# Reading a nanobody interface on a DUF302 protein, one replacement at a time

The target is a DUF302 domain-containing protein from Fusibacter.

Target sequence: MNVNYKIQSHKSFEDTIEDLVESLKEQQFGVLWTFDLKGKLVEKGLDYDRQYTILEVCNPKQALDVLNTNHEAGFFLPCKIIVYEDHGDIYVGMPRPTSLIGLLGDSALISAAETVESSLKTAILKSCEVFNEKDLKHQ

Starting nanobody, numbered sequentially along the chain: QVQLVESGGGLVRTGGSLRLSCAASGSTLRVRYFKWYRQAPGLQREWIATIFSLDVVMYASSVEGRFTGSRENEETVYLYLNNLEPEDTAVYYCEVHRKGSGPGYWGQGTQVTVSS

Backbone model:
């Protein structure tokens, strides 16, 4: 069982982010914040030369539901998606919401985490220029 | 023919504010996102923000918290410059990126001058 979900994008870094923003909206997720990790590391004088951005994304109604169930779900909110370059290839990935919620041991959260995970997988897949699941670069 | 026009620059005092705008016109190709850069005299051009759809904006750390990007529509963006300092003096350039294009299209720039 892989704790992360990751797909290769065949688009440029910025085109991938643009399409991800659009596909997240289609799943009722907004982008709350973006963080240019490459830029921050370089600003601090560290040698990092690959594109790396973190997006924090949220469906506010779903966030409210999980917080009303267990306040400690906030340790994993908002959901995080990374877009990064590795050896010229662009990737989009996230820690699986079901894996993160499993760390709390609260079975009341499992169904909500599955719903969030399904929505985010749909958004990530669409952002990566795939036509159907047979064309995805995964097992 | 793609045309890209920046405007809104000017002279302001330290602590002042300006609103820059960038408008793309011409081709029927869809605009994907806009990038803002600036170039101070004698320095290399510095990326300062990328404005994606739906007002999703990525900022350079040098301007985060002081500058705000927004998108009016698919062809027009703004950059709000707040709490300006003399170090922000530069020509500000907008670059537009469209689907299927190579390097983006650039405007002529707009001068921002911040006095003490």
């Amino acid at each position: 069982m892989n704790v992360n979900y990751k797909i290769q994008s065949h688009k440029s870094f910025e085109d991938t982010i643009e399409d991800l923003v659009e596909s997240l909206k289609e799943q009722q997720f907004g982008v709350l914040w973006t963080f240019d990790l490459k830029g921050k590391l370089v600003e601090k004088g560290l040698d990092y030369d690959r594109q790396y951005t973190i997006l924090e994304v949220c469906n506010p109604k779903q966030a409210l539901d999980v917080l009303n169930t267990n306040h400690e779900a906030g340790f994993f909110l908002p959901c995080k998606i990374i877009v990064y370059e590795d050896h010229g290839d662009i990737y989009v990935g996230m820690p699986r919401p079901t894996s993160l919620i499993g760390l709390l041991g609260d079975s009341a959260l499992i169904s909500a985490a599955e719903t969030v995970e399904s929505s985010l997988k749909t958004a990530i897949l669409k952002s990566c220029e795939v036509f159907n699941e047979k064309d995805l670069k995964h097992q | 023919q793609v045309q890209l026009v920046e405007s809104g620059g000017g002279l302001v005092r330290t602590g002042g504010s300006l609103r820059l705008s960038c408008a793309a016109s011409g081709s029927t190709l869809r605009v994907r996102y806009f990038k803002w850069y600036r170039q101070a005299p004698g320095l290399q051009r510095e990326w300062i923000a990328t404005i994606f759809s739906l007002d999703v904006v990525m900022y350079a750390s040098s301007v985060e918290g002081r500058f705000t990007g927004s998108r009016e529509n698919e062809e027009t963006v703004y950059l709000y410059l707040n709490n300006l300092e003399p170090e922000d003096t530069a020509v500000y350039y907008c670059e537009v990126h469209r689907k299927g294009s190579g390097p983006g299209y650039w405007g002529q720039g707009t001068q921002v001058t911040v006095s003490s």

Every structure and every ranking in this talk is computed by a structure prediction model; none of it has been measured in an assay.

## 1. Y33→W with S53→M

We begin with two replacements made together. Y33, in CDR1, lies against the target's E14 and D15. S53, in CDR2, hydrogen-bonds to the target's E18 through its backbone, and makes further hydrogen bonds to E18 and E22.

In silico, this variant performs about the same as the starting design, so the start remains the incumbent. W33 covers the same two acids as Y33. M53 keeps the backbone hydrogen bond and lies against the target's V21, E18 and E22, but the other hydrogen bonds are gone. Perhaps the added nonpolar contact offsets the lost polar ones.

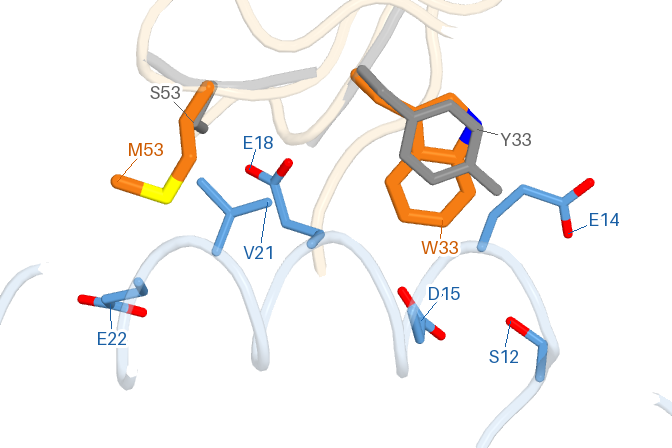
Close-up of Y33→W and S53→M, with the old side chains in gray, the new ones in orange and target residues including E14, D15, E18 and E22 in blue. The close-ups each come from a single predicted structure, whose polar contacts are dashed; the discussion ignores those that don't recur across predictions.

## 2. Y33→F with Y59→N

Back to the starting design, and to Y33 beside the target's E14 and D15. This time it becomes phenylalanine, while Y59, at the edge of CDR2 with only a glancing contact to the target's D36, becomes asparagine.

The variant ranks higher, and it becomes the incumbent with both replacements carried forward. F33 still covers E14 and D15 and now reaches the target's E18 as well. N59 grazes D36 much as the tyrosine did. The wider contact of F33 may contribute, but the pair was made together, so neither replacement can claim the gain.

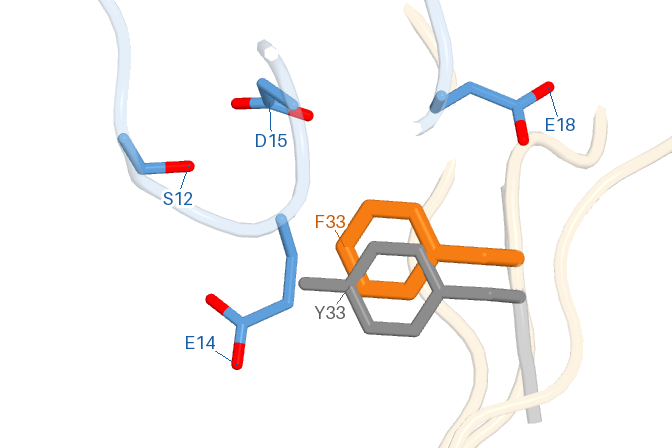
Close-up of Y33→F, with the target's E14, D15 and E18 among the residues drawn.

## 3. F52→W with S53→R

Now two neighbors in CDR2. F52 sits against the target's E14, I17 and E18, a helix surface that mixes acid with one greasy residue. S53 holds its hydrogen bonds to E18 and E22. The replacements are tryptophan and arginine.

The predicted affinity falls steeply, and the incumbent stays. The model no longer settles on a reliable placement, so there are no new contacts to read. Two much larger side chains may simply be too bulky for this spot, though the pair cannot tell us which one matters more.

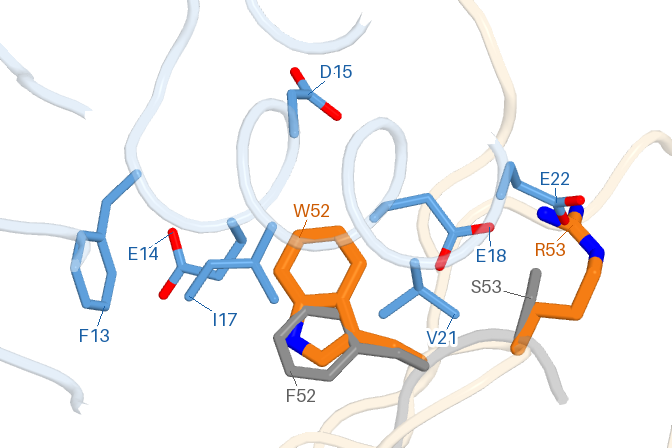
Close-up of F52→W and S53→R laid onto the earlier design's pose, with the target's E14, I17, E18 and E22 among the residues drawn.

## 4. R32→K with S53→K

R32, in CDR1, forms salt bridges with the target's D15 and D19, hydrogen-bonds to the backbone of D15, and lies along E18. It becomes lysine, and so does S53, the residue hydrogen-bonded to E18 and E22.

This variant underperforms the incumbent in silico, plainly though not drastically, and is set aside. K32 keeps the salt bridge to D15 but loses the one to D19. K53 gains a salt bridge to E18 and keeps its backbone hydrogen bond there. Extra positive charge near acids does not rescue the pair, possibly because lysine offers fewer hydrogen bonds than arginine at position 32.

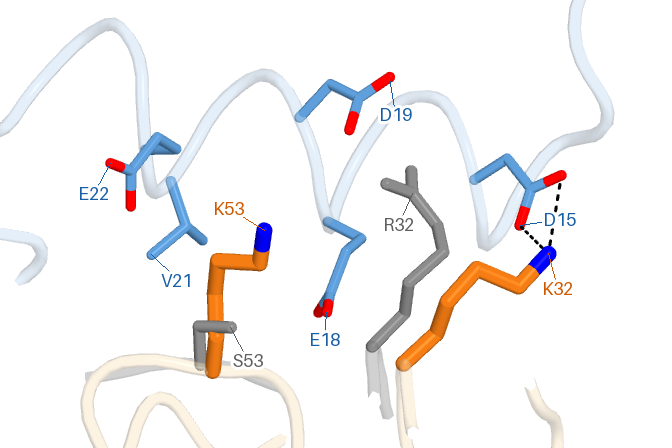
Close-up of R32→K and S53→K, with the target's D15, E18, D19 and E22 among the residues drawn.

## 5. F52→I

A single replacement gives a cleaner question. F52 again, resting on the target's E14, I17 and E18, becomes isoleucine: still nonpolar, but smaller and without the ring.

The change is predicted to destabilize the complex severely, so the incumbent holds. No trustworthy placement emerges, which leaves the new contacts unknown. Since this is the only replacement, the loss belongs to it. A likely reason is that isoleucine lacks the flat aromatic surface that phenylalanine lays on this patch.

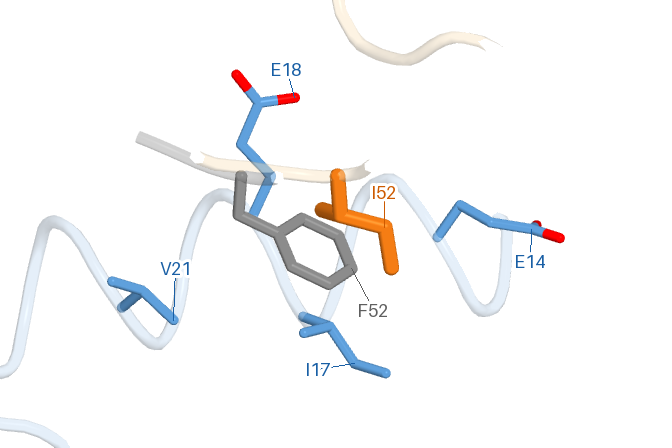
Close-up of F52→I, with the target's E14, I17, E18 and V21 drawn.

## 6. R32→Y with F52→I

The same isoleucine returns at position 52, where phenylalanine covers E14, I17 and E18. Alongside it R32, with its salt bridges to the target's D15 and D19, becomes tyrosine.

The variant ranks far lower than the incumbent, which stays in place. Once more the modelled pose is too uncertain to interpret. F52→I was already predicted to be very harmful alone, so this result adds little about tyrosine, although an uncharged residue cannot form the salt bridges that arginine makes here.

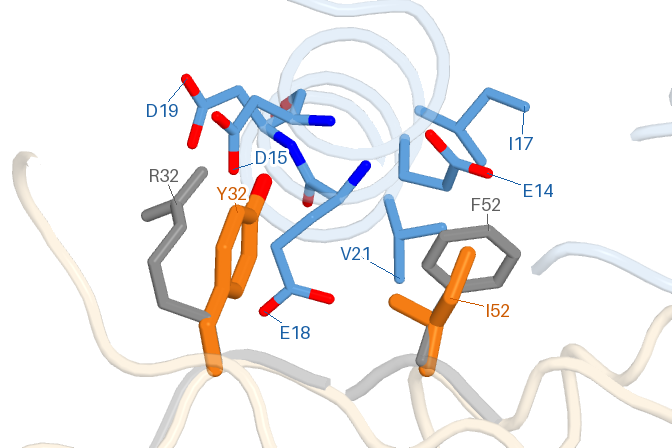
Close-up of R32→Y and F52→I laid onto the earlier design's pose, with the target's E14, D15, I17, E18 and D19 among the residues drawn.

## 7. R32→K with S53→R

R32 and S53 change together again. The arginine that pairs with the target's D15 and D19 becomes lysine, and the serine that hydrogen-bonds to E18 and E22 becomes arginine.

Together they are predicted to be very harmful, and neither is kept. The model finds no dependable arrangement. On paper the binder's positive charge still faces an acidic helix, so charge alone does not account for the loss; the size of arginine at position 53 may be part of it.

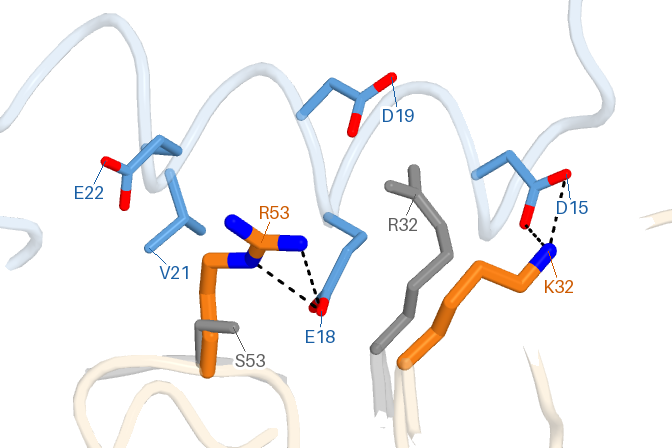
Close-up of R32→K and S53→R, with the target's D15, E18, D19 and E22 among the residues drawn.

## 8. F52→L with L54→M

Here F52, on the target's E14, I17 and E18, becomes leucine. L54, two residues along CDR2 and lying against the target's V21 and K25, becomes methionine.

Predicted affinity drops sharply, and the incumbent survives. No confident set of contacts can be read. Leucine, like isoleucine, has no aromatic ring, which may again be the trouble at 52. What methionine does at 54 remains unresolved, because it was never tried by itself.

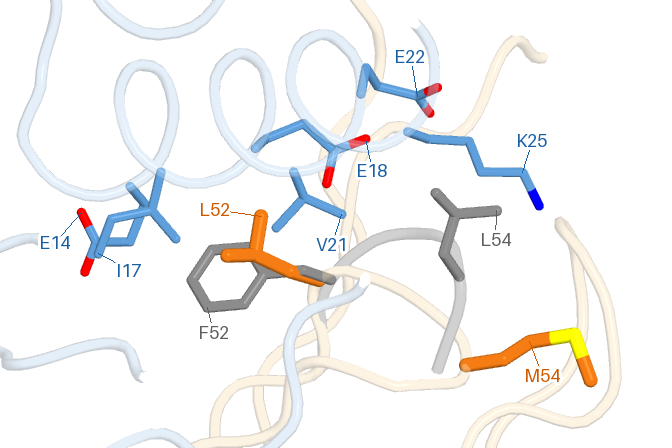
Close-up of F52→L and L54→M laid onto the earlier design's pose, with the target's E14, I17, E18, V21 and K25 among the residues drawn.

## 9. M58→E with N59→Y

We move to the far end of CDR2. M58 sits against the target's D36 and T53, and becomes glutamate. N59, which only grazes D36, returns to the tyrosine of the starting design.

The variant falls far below the incumbent in silico, so both replacements are dropped. E58 does gain a hydrogen bond to T53, but it places a negative charge near the target's D36. Like charges repel, a plausible reason for the loss. Elsewhere, R32 gives up its hydrogen bond to the backbone of D15.

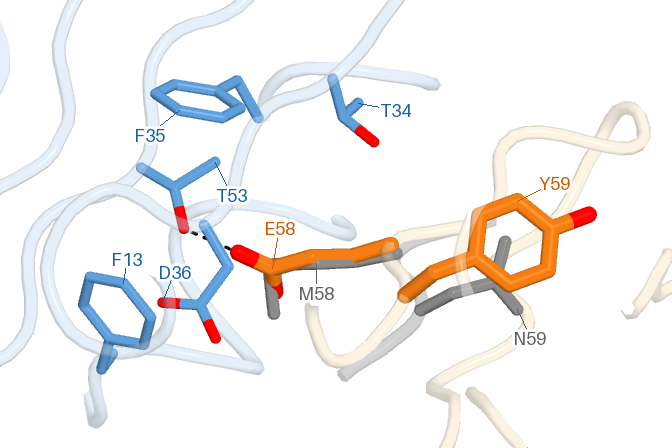
Close-up of M58→E and N59→Y, with the target's T34, D36 and T53 among the residues drawn.

## 10. M58→L

M58 once more, alone this time, against the target's D36 and T53. The replacement is leucine, a nonpolar side chain of similar size but branched.

It is predicted to be helpful, and L58 enters the incumbent. The leucine touches T34 and F35 as well as D36 and T53, and nearby S61 gains hydrogen bonds with D36. With no second replacement in play, the gain can be assigned to leucine, probably through its broader nonpolar contact.

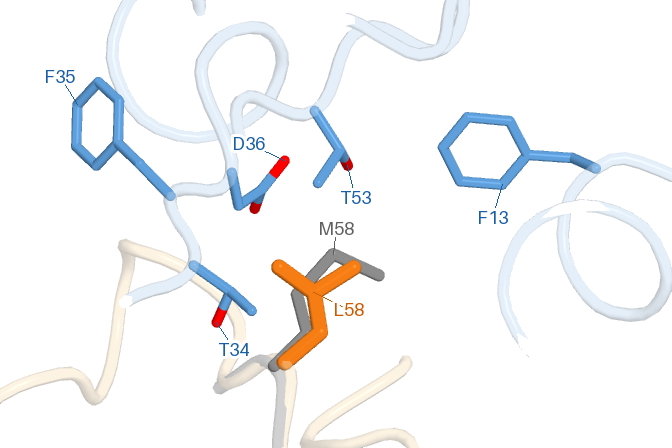
Close-up of M58→L, with the target's T34, F35, D36 and T53 among the residues drawn.

## 11. R98→Y with G100→N

Next comes CDR3, where neither R98 nor G100 has a steady contact with the target. They become tyrosine and asparagine.

This variant outperforms the incumbent in silico and replaces it, with Y98 and N100 both carried forward. Y98 still makes no lasting contact, whereas N100 now lies against the target's K11 and D15. A polar, uncharged side chain suits a spot between opposite charges, but the two replacements came together and the credit stays shared.

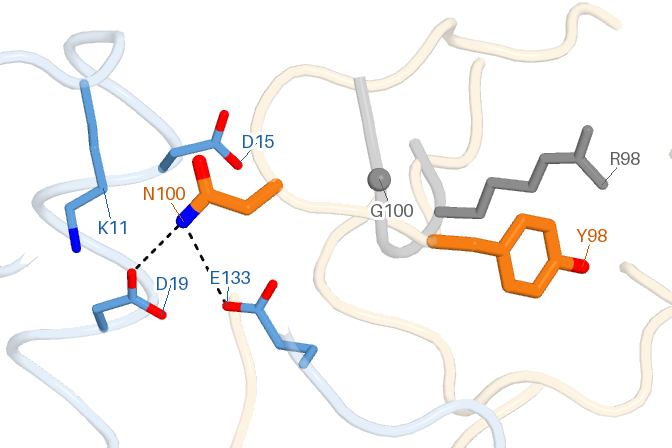
Close-up of R98→Y and G100→N, with the target's K11, D15, D19 and E133 drawn.

## 12. R32→F with N59→H

R32, still bridging to the target's D15 and D19 and lying along E18, becomes phenylalanine. N59, still only grazing D36, becomes histidine.

The complex is predicted to be strongly destabilized, and the incumbent is unchanged. The placement is too unsure to show new contacts. Phenylalanine carries no charge to answer the two aspartates, which may explain much of the loss, though histidine's share cannot be separated.

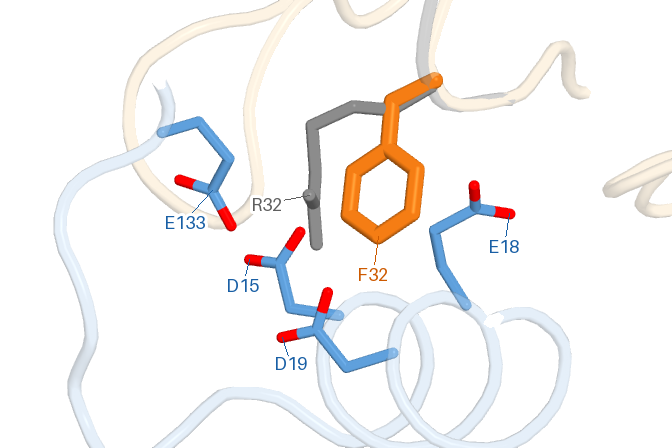
Close-up of R32→F laid onto the earlier design's pose, with the target's D15, E18, D19 and E133 drawn.

## 13. T28→Y with L58→F

T28, in CDR1, shares a backbone-to-backbone hydrogen bond with the target's K137. It becomes tyrosine. L58, covering T34, F35, D36 and T53, becomes phenylalanine.

The variant ranks far lower, so T28 and L58 stay. No reliable contacts can be read from the model. The larger, rigid ring may fit poorly where leucine sat, but tyrosine at 28 could be equally responsible.

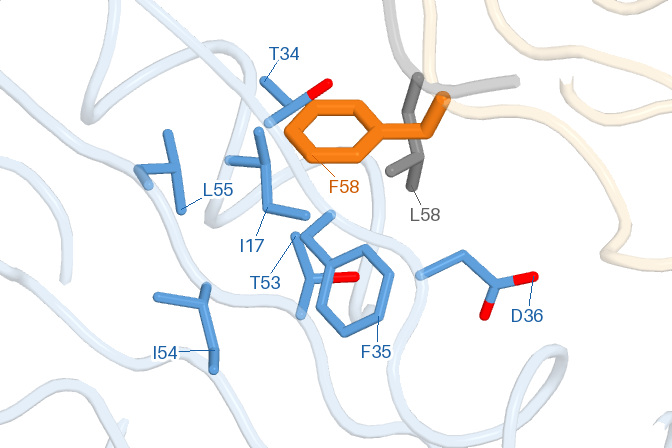
Close-up of L58→F laid onto the earlier design's pose, with the target's T34, F35, D36 and T53 among the residues drawn.

## 14. F33→R with N100→K

Two positive charges are introduced. F33, which covers the target's E14, D15 and E18, becomes arginine; N100, beside K11 and D15, becomes lysine.

Predicted affinity falls heavily, and the incumbent remains. Yet new salt bridges do form: R33 with E14, D15 and E18, and K100 with D19. Against them, K100 sits near the target's like-charged K11, R32 trades its salt bridge to D15 for one to E18, and S53 loses its hydrogen bonds to E18. The new charges seem to disturb an existing network, which may outweigh the bridges they add.

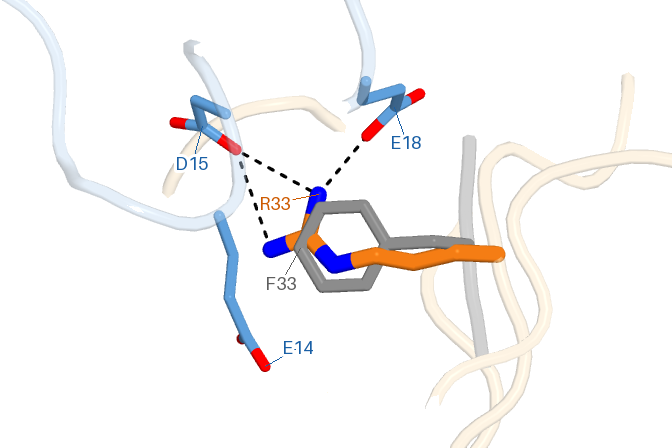
Close-up of F33→R, with the target's E14, D15 and E18 drawn.

## 15. F52→W

Tryptophan returns at position 52, now without a partner. The phenylalanine it replaces still rests on E14, I17 and E18.

It underperforms the incumbent by a wide margin in silico and is not kept. W52 touches only I17. F33 also loses its contact with E18, and S53 its hydrogen bond to E22. Both rings are aromatic, so the likelier problem is tryptophan's extra bulk.

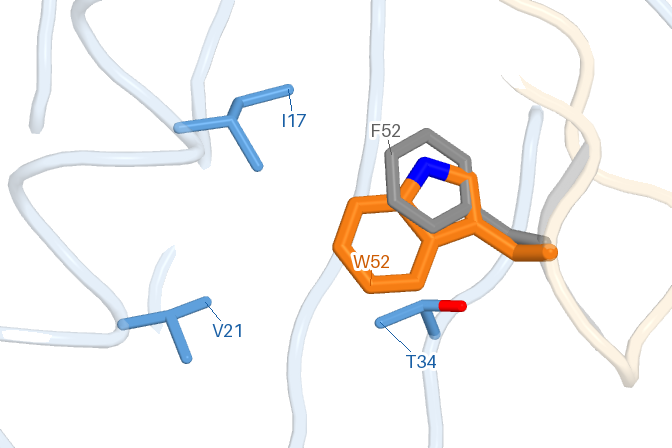
Close-up of F52→W, with the old binder laid onto the new pose and the target's I17, V21 and T34 drawn.

## 16. R32→K

This is the isolated test of lysine at position 32, where arginine bridges to the target's D15 and D19 and lies along E18.

The replacement is predicted to be very harmful, and R32 stays. The model offers no firm pose, so the contacts cannot explain the size of the drop. Since lysine keeps the positive charge, arginine's larger, flatter charged group, with its greater capacity for hydrogen bonds, is the probable difference.

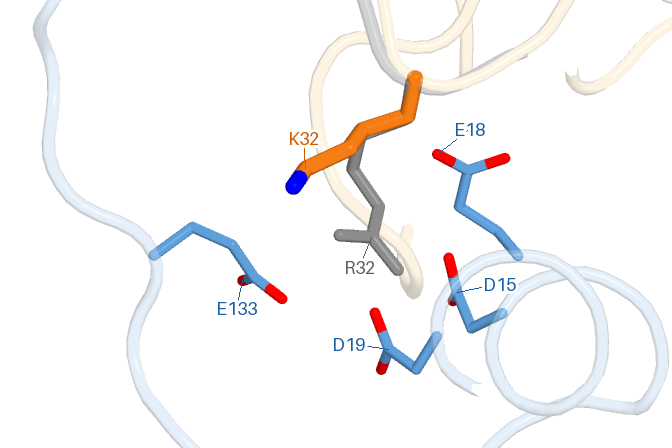
Close-up of R32→K laid onto the earlier design's pose, with the target's D15, E18, D19 and E133 drawn.

## 17. N100→I

Finally N100, the CDR3 residue lying against the target's K11 and D15, becomes isoleucine.

The variant is predicted to bind far more weakly, and the incumbent stands. Its placement cannot be trusted in detail. A nonpolar side chain has nothing polar to offer the charged K11 and D15, a reasonable explanation for the loss.

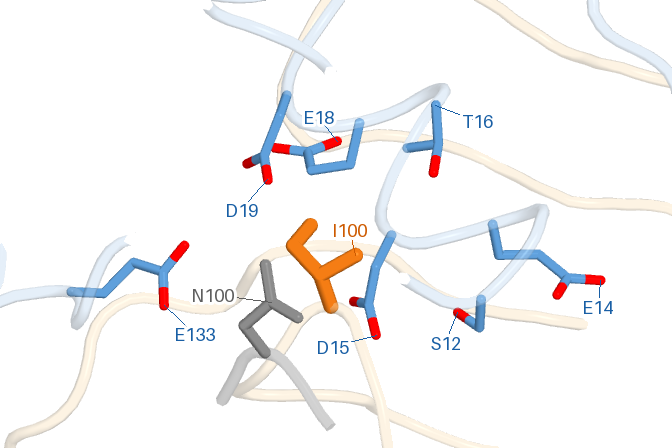
Close-up of N100→I laid onto the earlier design's pose, with the target's E14, D15, E18 and D19 among the residues drawn.

## The design that remains

The best design overall is the variant from section 11. It carries Y33→F, Y59→N, M58→L, R98→Y and G100→N, and is predicted to rank far above the start.

Final sequence: QVQLVESGGGLVRTGGSLRLSCAASGSTLRVRFFKWYRQAPGLQREWIATIFSLDVVLNASSVEGRFTGSRENEETVYLYLNNLEPEDTAVYYCEVHYKNSGPGYWGQGTQVTVSS

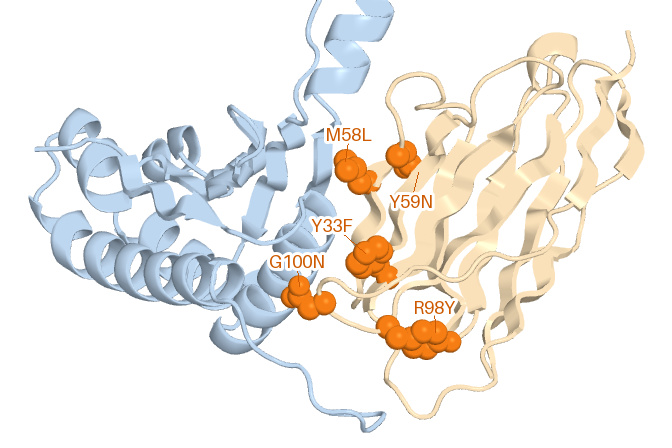
The whole final complex, with the target in pale blue, the binder in pale orange and the side chains that differ from the start shown as orange spheres.

## What this target wants from a binder

The predictions favor a binder that answers the target's acidic helix, E14, D15, E18, D19 and E22, with a few well-placed groups rather than with as much positive charge as possible.

Position 32 wants arginine: lysine alone is predicted to be very harmful, and no variant lacking R32 gains. Position 52 wants phenylalanine, since isoleucine and tryptophan each fail alone, and leucine fails in a pair. Position 33 appears to suit an aromatic residue; phenylalanine arrives with a gain and tryptophan is tolerated, both in pairs, while arginine appears only in a losing pair. At 53, serine is the safe choice. Methionine is harmless in its pair, but lysine and arginine appear only in losing ones.

At the other end, position 58 favors leucine near T34, F35, D36 and T53. Glutamate there risks repulsion from D36, and phenylalanine is doubtful, though both were tried only in pairs. Position 100 suits asparagine between K11 and D15; isoleucine is clearly disfavored, and lysine is suspect beside K11.

Other modelled contacts, such as K35 with E14, V56 with V21 and V31, and the backbone of V57 with T34, were never varied. They are sensible to preserve, but their importance is untested even in silico.